Mutations in an antibody Fv modelled against a Streptomyces DUF3846 protein

The Fv covers a surface of the DUF3846 domain-containing protein formed by strands, loops and a short stretch of helix, with a mixture of charged and nonpolar side chains. All structures and binding outcomes here are computed predictions, and none is measured experimentally.

Target sequence: MRIMTVTPTDVVYEVHSADATSLTTLQAECGGPVEAISLTADRVMWVHEDGKSLGQPFNRRATAALKAAGRAFPGDWIAGTAVITGRKGPETTSLTDEQLARTYQDLAIR

Starting Fv: VH: QVQLTESGPGLVAPSQSLSITCTVSGFSLTSYPVHWVRQPPGKGLEWLVVIGSNGYKIYNSALKSRLSISKDNSKSQVFLKMNSLQTDDTAMYYCARDRWPEYWGQGTTLTVSS VL: DIELTQSPATLSVTPGDSVSLSCRASQSIDDDVHWYQQKSHESPRLLIKYAADLKSGIPSRFSGSGSGTDFTLSINSVETEDFGMYFCQQNYNNQVTFGGGTKLEIK

Modelled complex:
């Protein structure tokens, strides 16, 4: 199982483990209870559900990915660490090679 | 906790203007968009407008000429104005937070009648 | 504008029945559809976001499916508190619309 984490300090890394897509892992990476924001029908961004209220820092790469996916009103933004996973219906899935490549492309900012 | 509360005049005569206020708590208007949505009695939901965290506005195109939205971030208030009211503007008016409106107020009833 | 057509307009069932409610978009909207329940004299309640993501605290008898143009809300073994109105909503390309609703009522 593999997922991607992007921090507000511009760190992007993959998490590889048997339980990488578990709620426990998502909560550990985001620092608390999470909410899901669909990027596409097959990829999801997970963020802390209260990150903005907790004053977590602006995440420029996650925000850019959200806007590129058409999932943000103008001026919307992502606070804190974000995690990207695959999705099949309601199921959280491992990122495929294609999904991973697309995710790196979405997170690339000049 | 996140709360939204609508307040308005209740009863307004035709051709006049509606002014209603959404007062929010538990979050900052600089962090989240707020929608206005209405529901005529016994009818479905009709989206009116959203104001974004940075003040960007998107209107229902059919109603755009009659609508205006603004907010005061320091007072945690969002304001809806609708001009040229007619009896078919009679509805429950809701404000709601998030891109997919997740947190809703209880609504305020507007009756347009002479 | 993107239109959402919900069917049927009314669905009469006995508690314990399993049901499916349809929402059809006039163009592809990917998975950018959300489902709401509204009981009499209440504000809408978000059940499902992005076609299939069940909101925390919503009973697992609710599920959603679909992508593109055809979406379904399913209720496995309807309970008496489930009767009311159900709306789909979309905000693809920042255009927000609601479907006309489906009334779920006791047979």
């Amino acid at each position: 199982m593999r997922i991607m984490t992007v921090t507000p300090t511009d760190v992007v890394y993959e998490v590889h483990s048997a339980d990488a897509t578990s709620l426990t892992t998502l909560q550990a990476e985001c620092g608390g209870p999470v909410e899901a924001i669909s990027l596409t029908a097959d990829r999801v961004m997970w963020v802390h559900e209260d990150g903005k209220s907790l004053g977590q820092p602006f995440n420029r790469r996650a925000t850019a990915a959200l806007k590129a996916a058409g999932r943000a009103f103008p001026g919307d933004w992502i606070a804190g660490t974000a995690v990207i996973t695959g999705r099949k219906g309601p199921e959280t899935t491992s990122l495929t090679d294609e999904q991973l490549a697309r995710t790196y492309q979405d997170l690339a900012i000049r | 906790q996140v709360q939204l509360t609508e307040s308005g005049p209740g009863l307004v005569a035709p051709s006049q203007s509606l002014s209603i206020t959404c007062t929010v708590s538990g979050f900052s208007l600089t962090s989240y968009p707020v929608h206005w949505v209405r529901q005529p009695p016994g009818k479905g939901l009709e989206w009116l407008v959203v104001i974004g965290s940075n003040g960007y506005k998107i209107y229902n195109s059919a109603l755009k000429s009659r609508l205006s939205i603004s907010k005061d971030n320091s007072k945690s208030q969002v304001f809806l104005k609708m001009n040229s009211l007619q009896t078919d503007d009679t509805a429950m008016y809701y404000c709601a937070r998030d891109r997919w409106p997740e947190y809703w107020g209880q609504g305020t009833t507007l009756t347009v009648s002479s | 504008d993107i239109e959402l057509t919900q069917s049927p307009a009314t669905l009469s069932v006995t508690p314990g029945d399993s049901v499916s409610l349809s929402c059809r978009a006039s163009q592809s909207i990917d998975d950018d559809v959300h489902w709401y329940q509204q009981k009499s004299h209440e504000s809408p309640r978000l059940l499902i976001k992005y076609a299939a993501d069940l909101k925390s605290g919503i009973p697992s008898r609710f599920s959603g499916s679909g992508s593109g143009t055809d979406f379904t809300l399913s209720i496995n073994s309807v309970e008496t508190e489930d009767f009311g109105m159900y709306f789909c909503q979309q905000n693809y390309n920042n255009q927000v619309t609601f479907g006309g609703g489906t009334k779920l009522e006791i047979k």

Numbering is sequential along each chain. Binder residues are marked HC (heavy chain) or LC (light chain), and unmarked residues belong to the target. Each variant is made from and compared with the baseline, the best design so far.

For the HC P33->L + LC A52->V + LC N94->F variant, binding probably improves greatly. HC L33 in CDR-H1 keeps the proline's contact with F73 and adds D76. LC V52 in CDR-L2 adds R87 to its contacts with G89 and P90. LC F94 in CDR-L3 lies against R71, A72 and F73, where asparagine reached only F73. Fuller nonpolar packing is a plausible cause, though the three contributions are not separated here. This variant becomes the baseline.

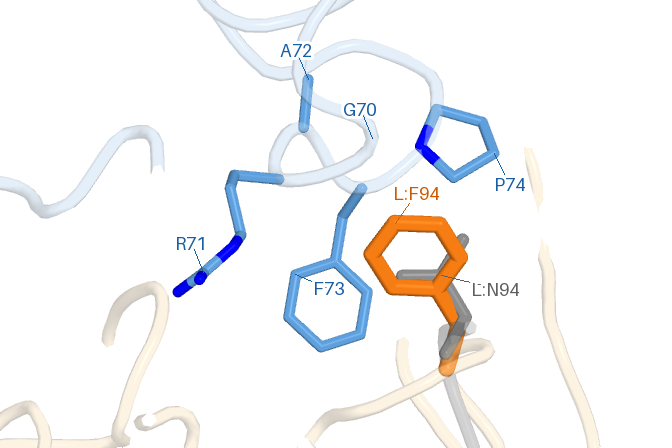
LC N94->F beside target residues G70 to P74, with the old side chain gray, the new one orange and the target blue. Dashes in these pictures mark polar contacts in a single prediction; the text counts only contacts that most of the models share.

Here HC L33->Y + LC D31->P + LC Y50->G is examined. Predicted binding is diminished. HC Y33 keeps the leucine's contacts, but proline at LC 31 in CDR-L1 gives up a hydrogen bond to S38 and salt bridges to R71 and R87. Glycine at LC 50 in CDR-L2 removes the ring that covered I37 and S38. Either loss could be responsible.

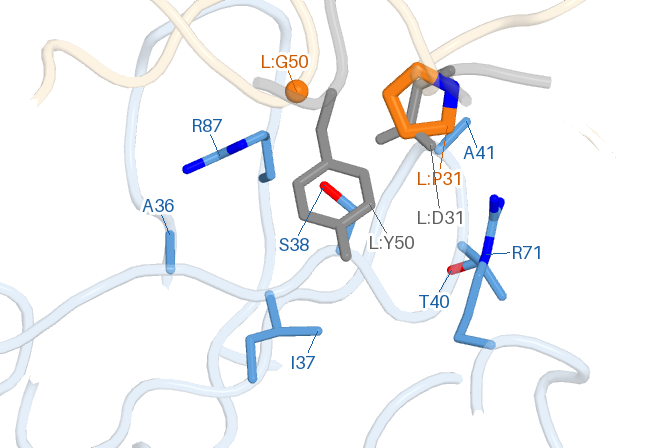
LC D31->P and LC Y50->G with target I37, S38, R71 and R87.

Status of HC Y56->H: predicted affinity is about that of the baseline. Both rings rest on P74 from CDR-H2, which suggests that the smaller one suffices. Tyrosine is kept.

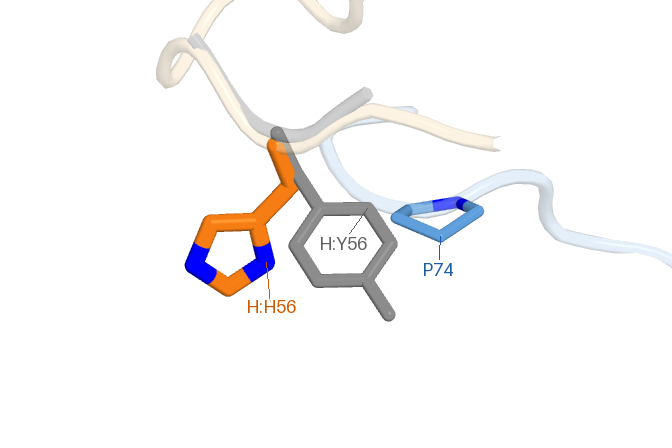
HC Y56->H with target P74.

For the HC S53->H variant, binding probably deteriorates sharply. Histidine preserves this CDR-H2 serine's hydrogen bond to the G75 backbone and adds packing against G75 and W77. These contacts do not explain the drop, although a bulky ring may fit poorly so near the target backbone.

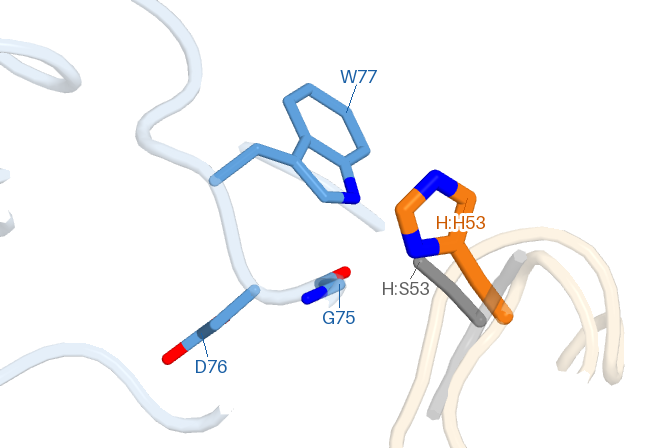
HC S53->H with target G75, D76 and W77.

Here HC Y32->A + LC D31->G + LC F94->A is examined. Predicted binding is greatly diminished, and the complex cannot be modelled with confidence. In the baseline, HC Y32 in CDR-H1 lies against K52 and hydrogen-bonds to target S53, LC D31 pairs with both arginines, and LC F94 covers R71 to F73. Trimming all three probably removes too much support.

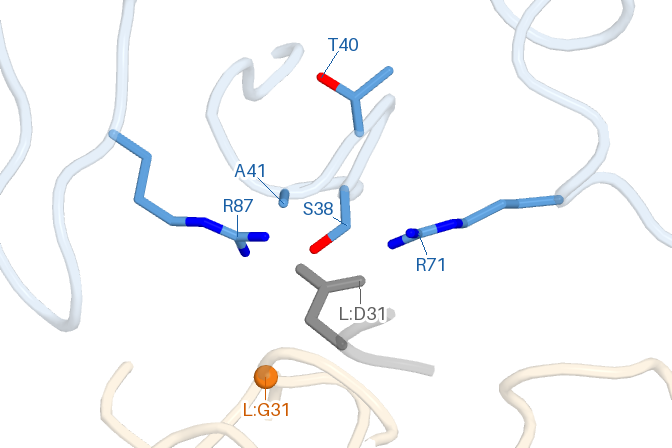
LC D31->G with target S38, R71 and R87.

Status of HC Y56->G + LC D30->E + LC D31->Q: predicted affinity falls below the baseline. Glycine hardly reaches P74, while LC E30 retains the aspartate's salt bridge to R71. Neutral LC Q31 exchanges its salt bridges and the S38 hydrogen bond for a bond to the G89 backbone. Lost charge pairing and lost ring packing may both contribute.

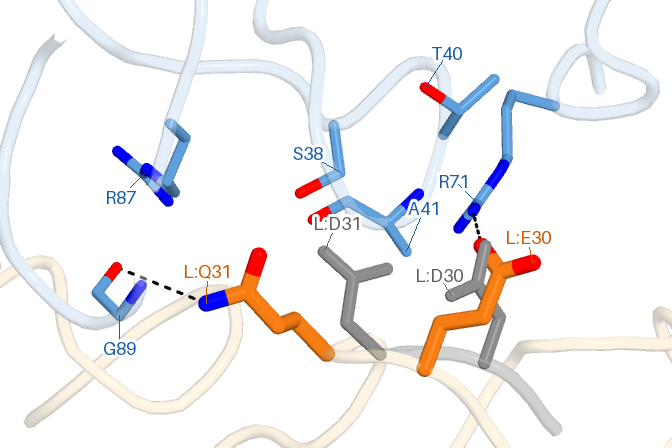
LC D31->Q and LC D30->E with target S38, A41, R71, R87 and G89.

For the LC D32->L variant, binding probably persists largely unchanged. This CDR-L1 aspartate only grazes R71, whereas leucine packs against it. LC D30 loses its hold on A41, however, which may offset the gain. Aspartate stays.

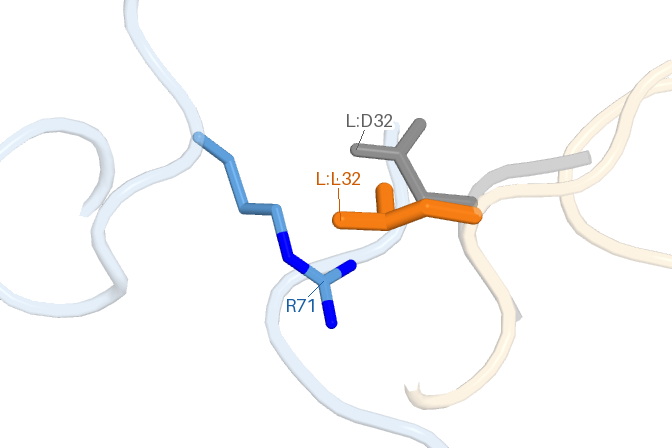
LC D32->L with target R71.

Here HC I58->E + HC E102->Y + LC F94->N is examined. Predicted binding is much diminished. Glutamate at HC 58 in CDR-H2 gives up most of the isoleucine's contact with P74, and LC N94 merely brushes the loop that phenylalanine covered. HC Y102 in CDR-H3 removes a negative charge near E35 but makes no lasting contact. Lost nonpolar packing seems to outweigh any relief from repulsion.

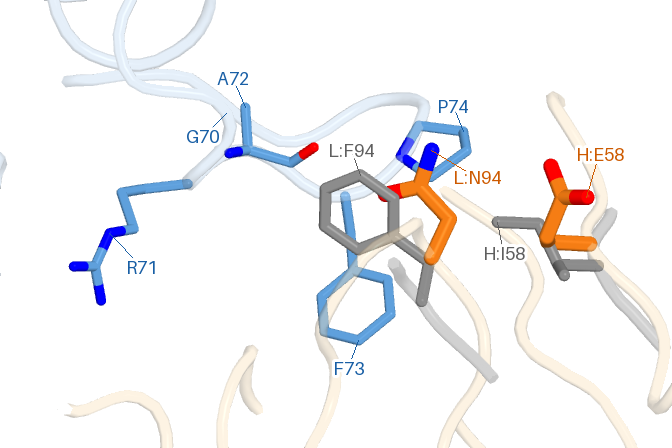
LC F94->N and HC I58->E with target residues G70 to P74.

Status of LC D31->Y: predicted affinity is far below the baseline. Tyrosine packs against A41, R87 and G89 and hydrogen-bonds to the G89 backbone, but forfeits the S38 bond and both salt bridges. This single mutation suggests that a small acid suits the space between R71 and R87 much better than a neutral ring.

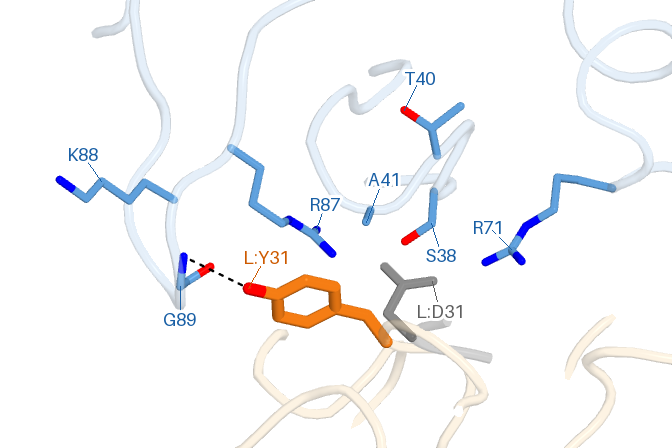
LC D31->Y with target S38, A41, R71, R87 and G89.

For the LC D53->F variant, binding probably improves. This CDR-L2 position trades a salt bridge to R87 for packing against A36, V44, W46, R87 and P90. The ring appears to fill a largely nonpolar patch that aspartate left unused, while LC D31 still supplies R87 with a countercharge. This variant becomes the baseline.

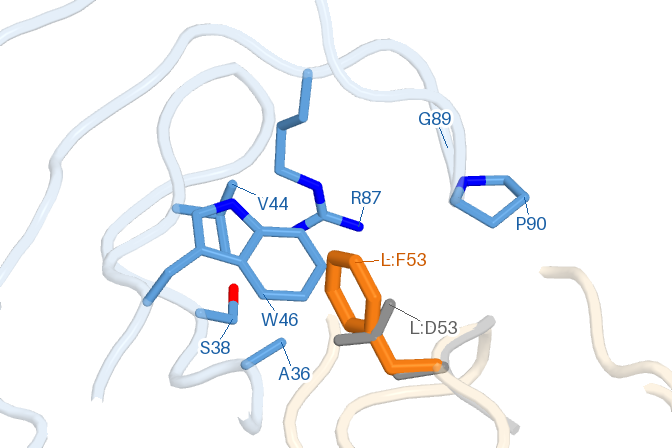
LC D53->F with target A36, V44, W46, R87 and P90.

Here LC K49->G + LC Y50->P + LC F94->K is examined. Predicted binding is diminished. Framework residue LC K49 loses its salt bridge to E35, and LC P50 touches A36 instead of I37 and S38. LC K94 still lies along the F73 loop and hydrogen-bonds to the G70 backbone, but brings positive charge near R71. Any of these could be costly.

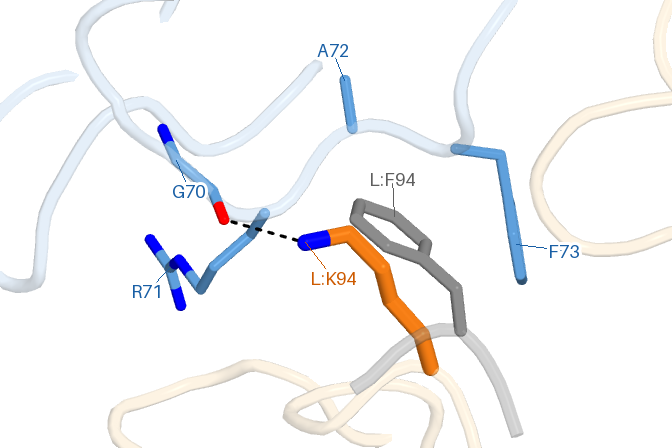
LC F94->K with target residues G70 to F73.

Status of HC L33->I + LC Y50->R + LC F53->Y: predicted affinity is well below the baseline. HC I33 still meets F73. LC R50 adds hydrogen bonds to A36 and S38 but sits close to the like-charged R87. LC Y53 keeps only A36 and W46 from the phenylalanine's patch. Repulsion and a poorly accommodated hydroxyl are both plausible causes.

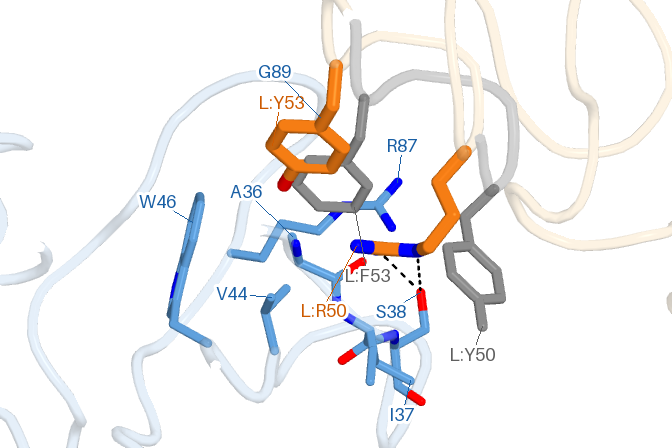
LC F53->Y and LC Y50->R with target A36, S38, V44, W46 and R87.

For the HC L33->P variant, binding probably deteriorates. The restored proline still contacts F73, but HC S31 loses its backbone hydrogen bond to W77, and HC Y32 its bond to the backbone of target S53. This reversion supports a contribution from leucine, perhaps through the positioning of CDR-H1.

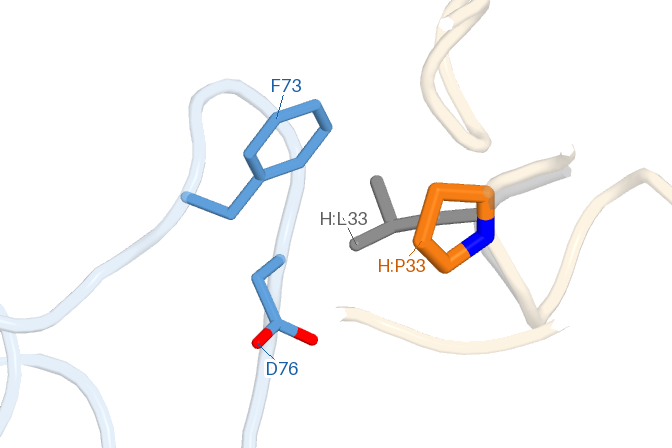
HC L33->P with target F73 and D76.

Here HC H35->V is examined. Predicted binding is diminished. Histidine at the end of CDR-H1 packs against F73, whereas the shorter valine makes no stable target contact. Hydrogen bonds from HC S31 and HC Y32 also disappear, so histidine may help seat the whole loop.

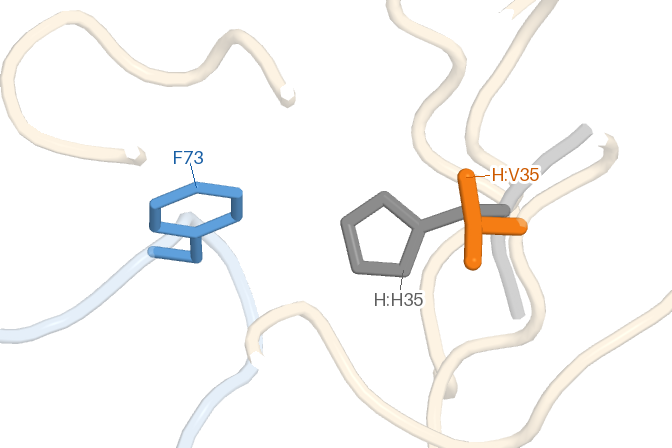
HC H35->V with target F73.

Status of HC H35->F + LC N91->F + LC V96->I: predicted affinity is lower than the baseline. In CDR-L3, LC F91 contacts F73 as asparagine did, while LC I96 loses the valine's marginal contact. HC F35 also fails to hold F73, and the same CDR-H1 hydrogen bonds vanish. Shape may matter more here than added hydrophobicity.

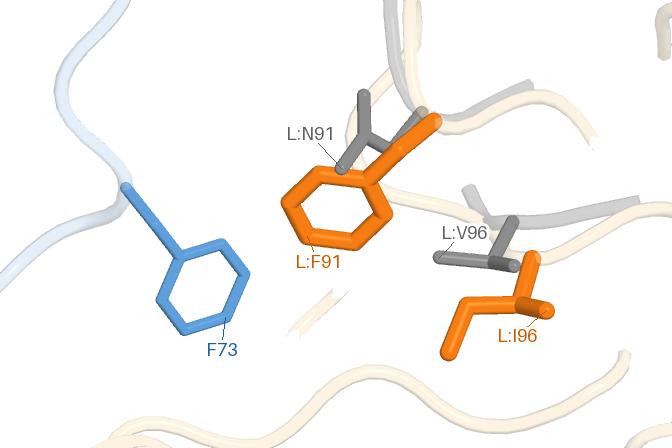
LC N91->F and LC V96->I with target F73.

For the LC Y50->T + LC S56->R + LC F94->L variant, binding probably deteriorates markedly. LC R56 in CDR-L2 forms salt bridges to E49 and D50, where serine only skimmed E49, and LC L94 retains contact with A72 and F73. However, LC T50 swaps packing on I37 and S38 for a hydrogen bond to the A36 backbone, and LC D31 loses its bridge to R71. The new peripheral charge pairs apparently do not compensate.

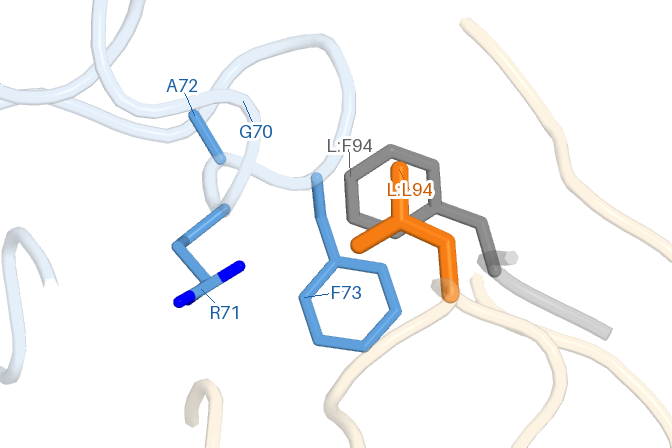
LC F94->L with target residues G70 to F73.

The best design carries HC P33->L + LC A52->V + LC D53->F + LC N94->F. Its interface is modelled with confidence, and its predicted binding is far better than that of the starting Fv.

Final Fv: VH: QVQLTESGPGLVAPSQSLSITCTVSGFSLTSYLVHWVRQPPGKGLEWLVVIGSNGYKIYNSALKSRLSISKDNSKSQVFLKMNSLQTDDTAMYYCARDRWPEYWGQGTTLTVSS VL: DIELTQSPATLSVTPGDSVSLSCRASQSIDDDVHWYQQKSHESPRLLIKYAVFLKSGIPSRFSGSGSGTDFTLSINSVETEDFGMYFCQQNYNFQVTFGGGTKLEIK

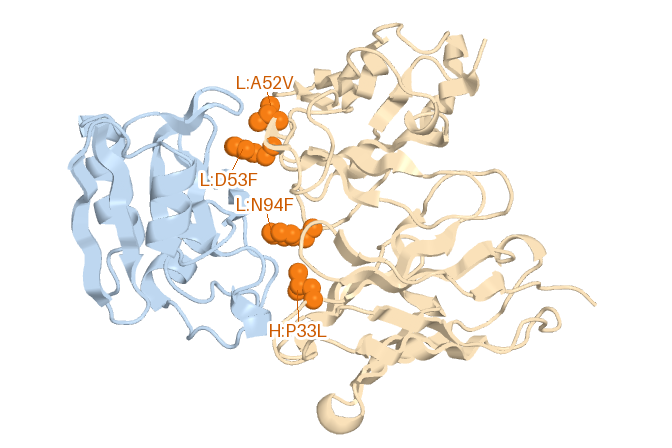
The final complex, with the target pale blue, the binder pale orange and side chains that differ from the start as orange spheres.

The predictions favor close packing on two target regions. F73 and its loop are enclosed by HC L33, HC H35 and LC F94, with tyrosine or histidine at HC 56 resting on P74. The patch formed by A36, V44, W46 and P90 prefers phenylalanine to aspartate at LC 53, beside LC V52 and with LC Y50 covering I37 and S38. Support for LC Y50, LC V52 and LC F94 comes only from combined mutations. Among polar contacts, the models favor aspartate at LC 31 between R71 and R87, and a small serine at HC 53 against the G75 backbone. They disfavor removing the LC 31 charge, placing histidine at HC 53, restoring proline at HC 33, and replacing HC H35 or LC Y50 with the residues tried.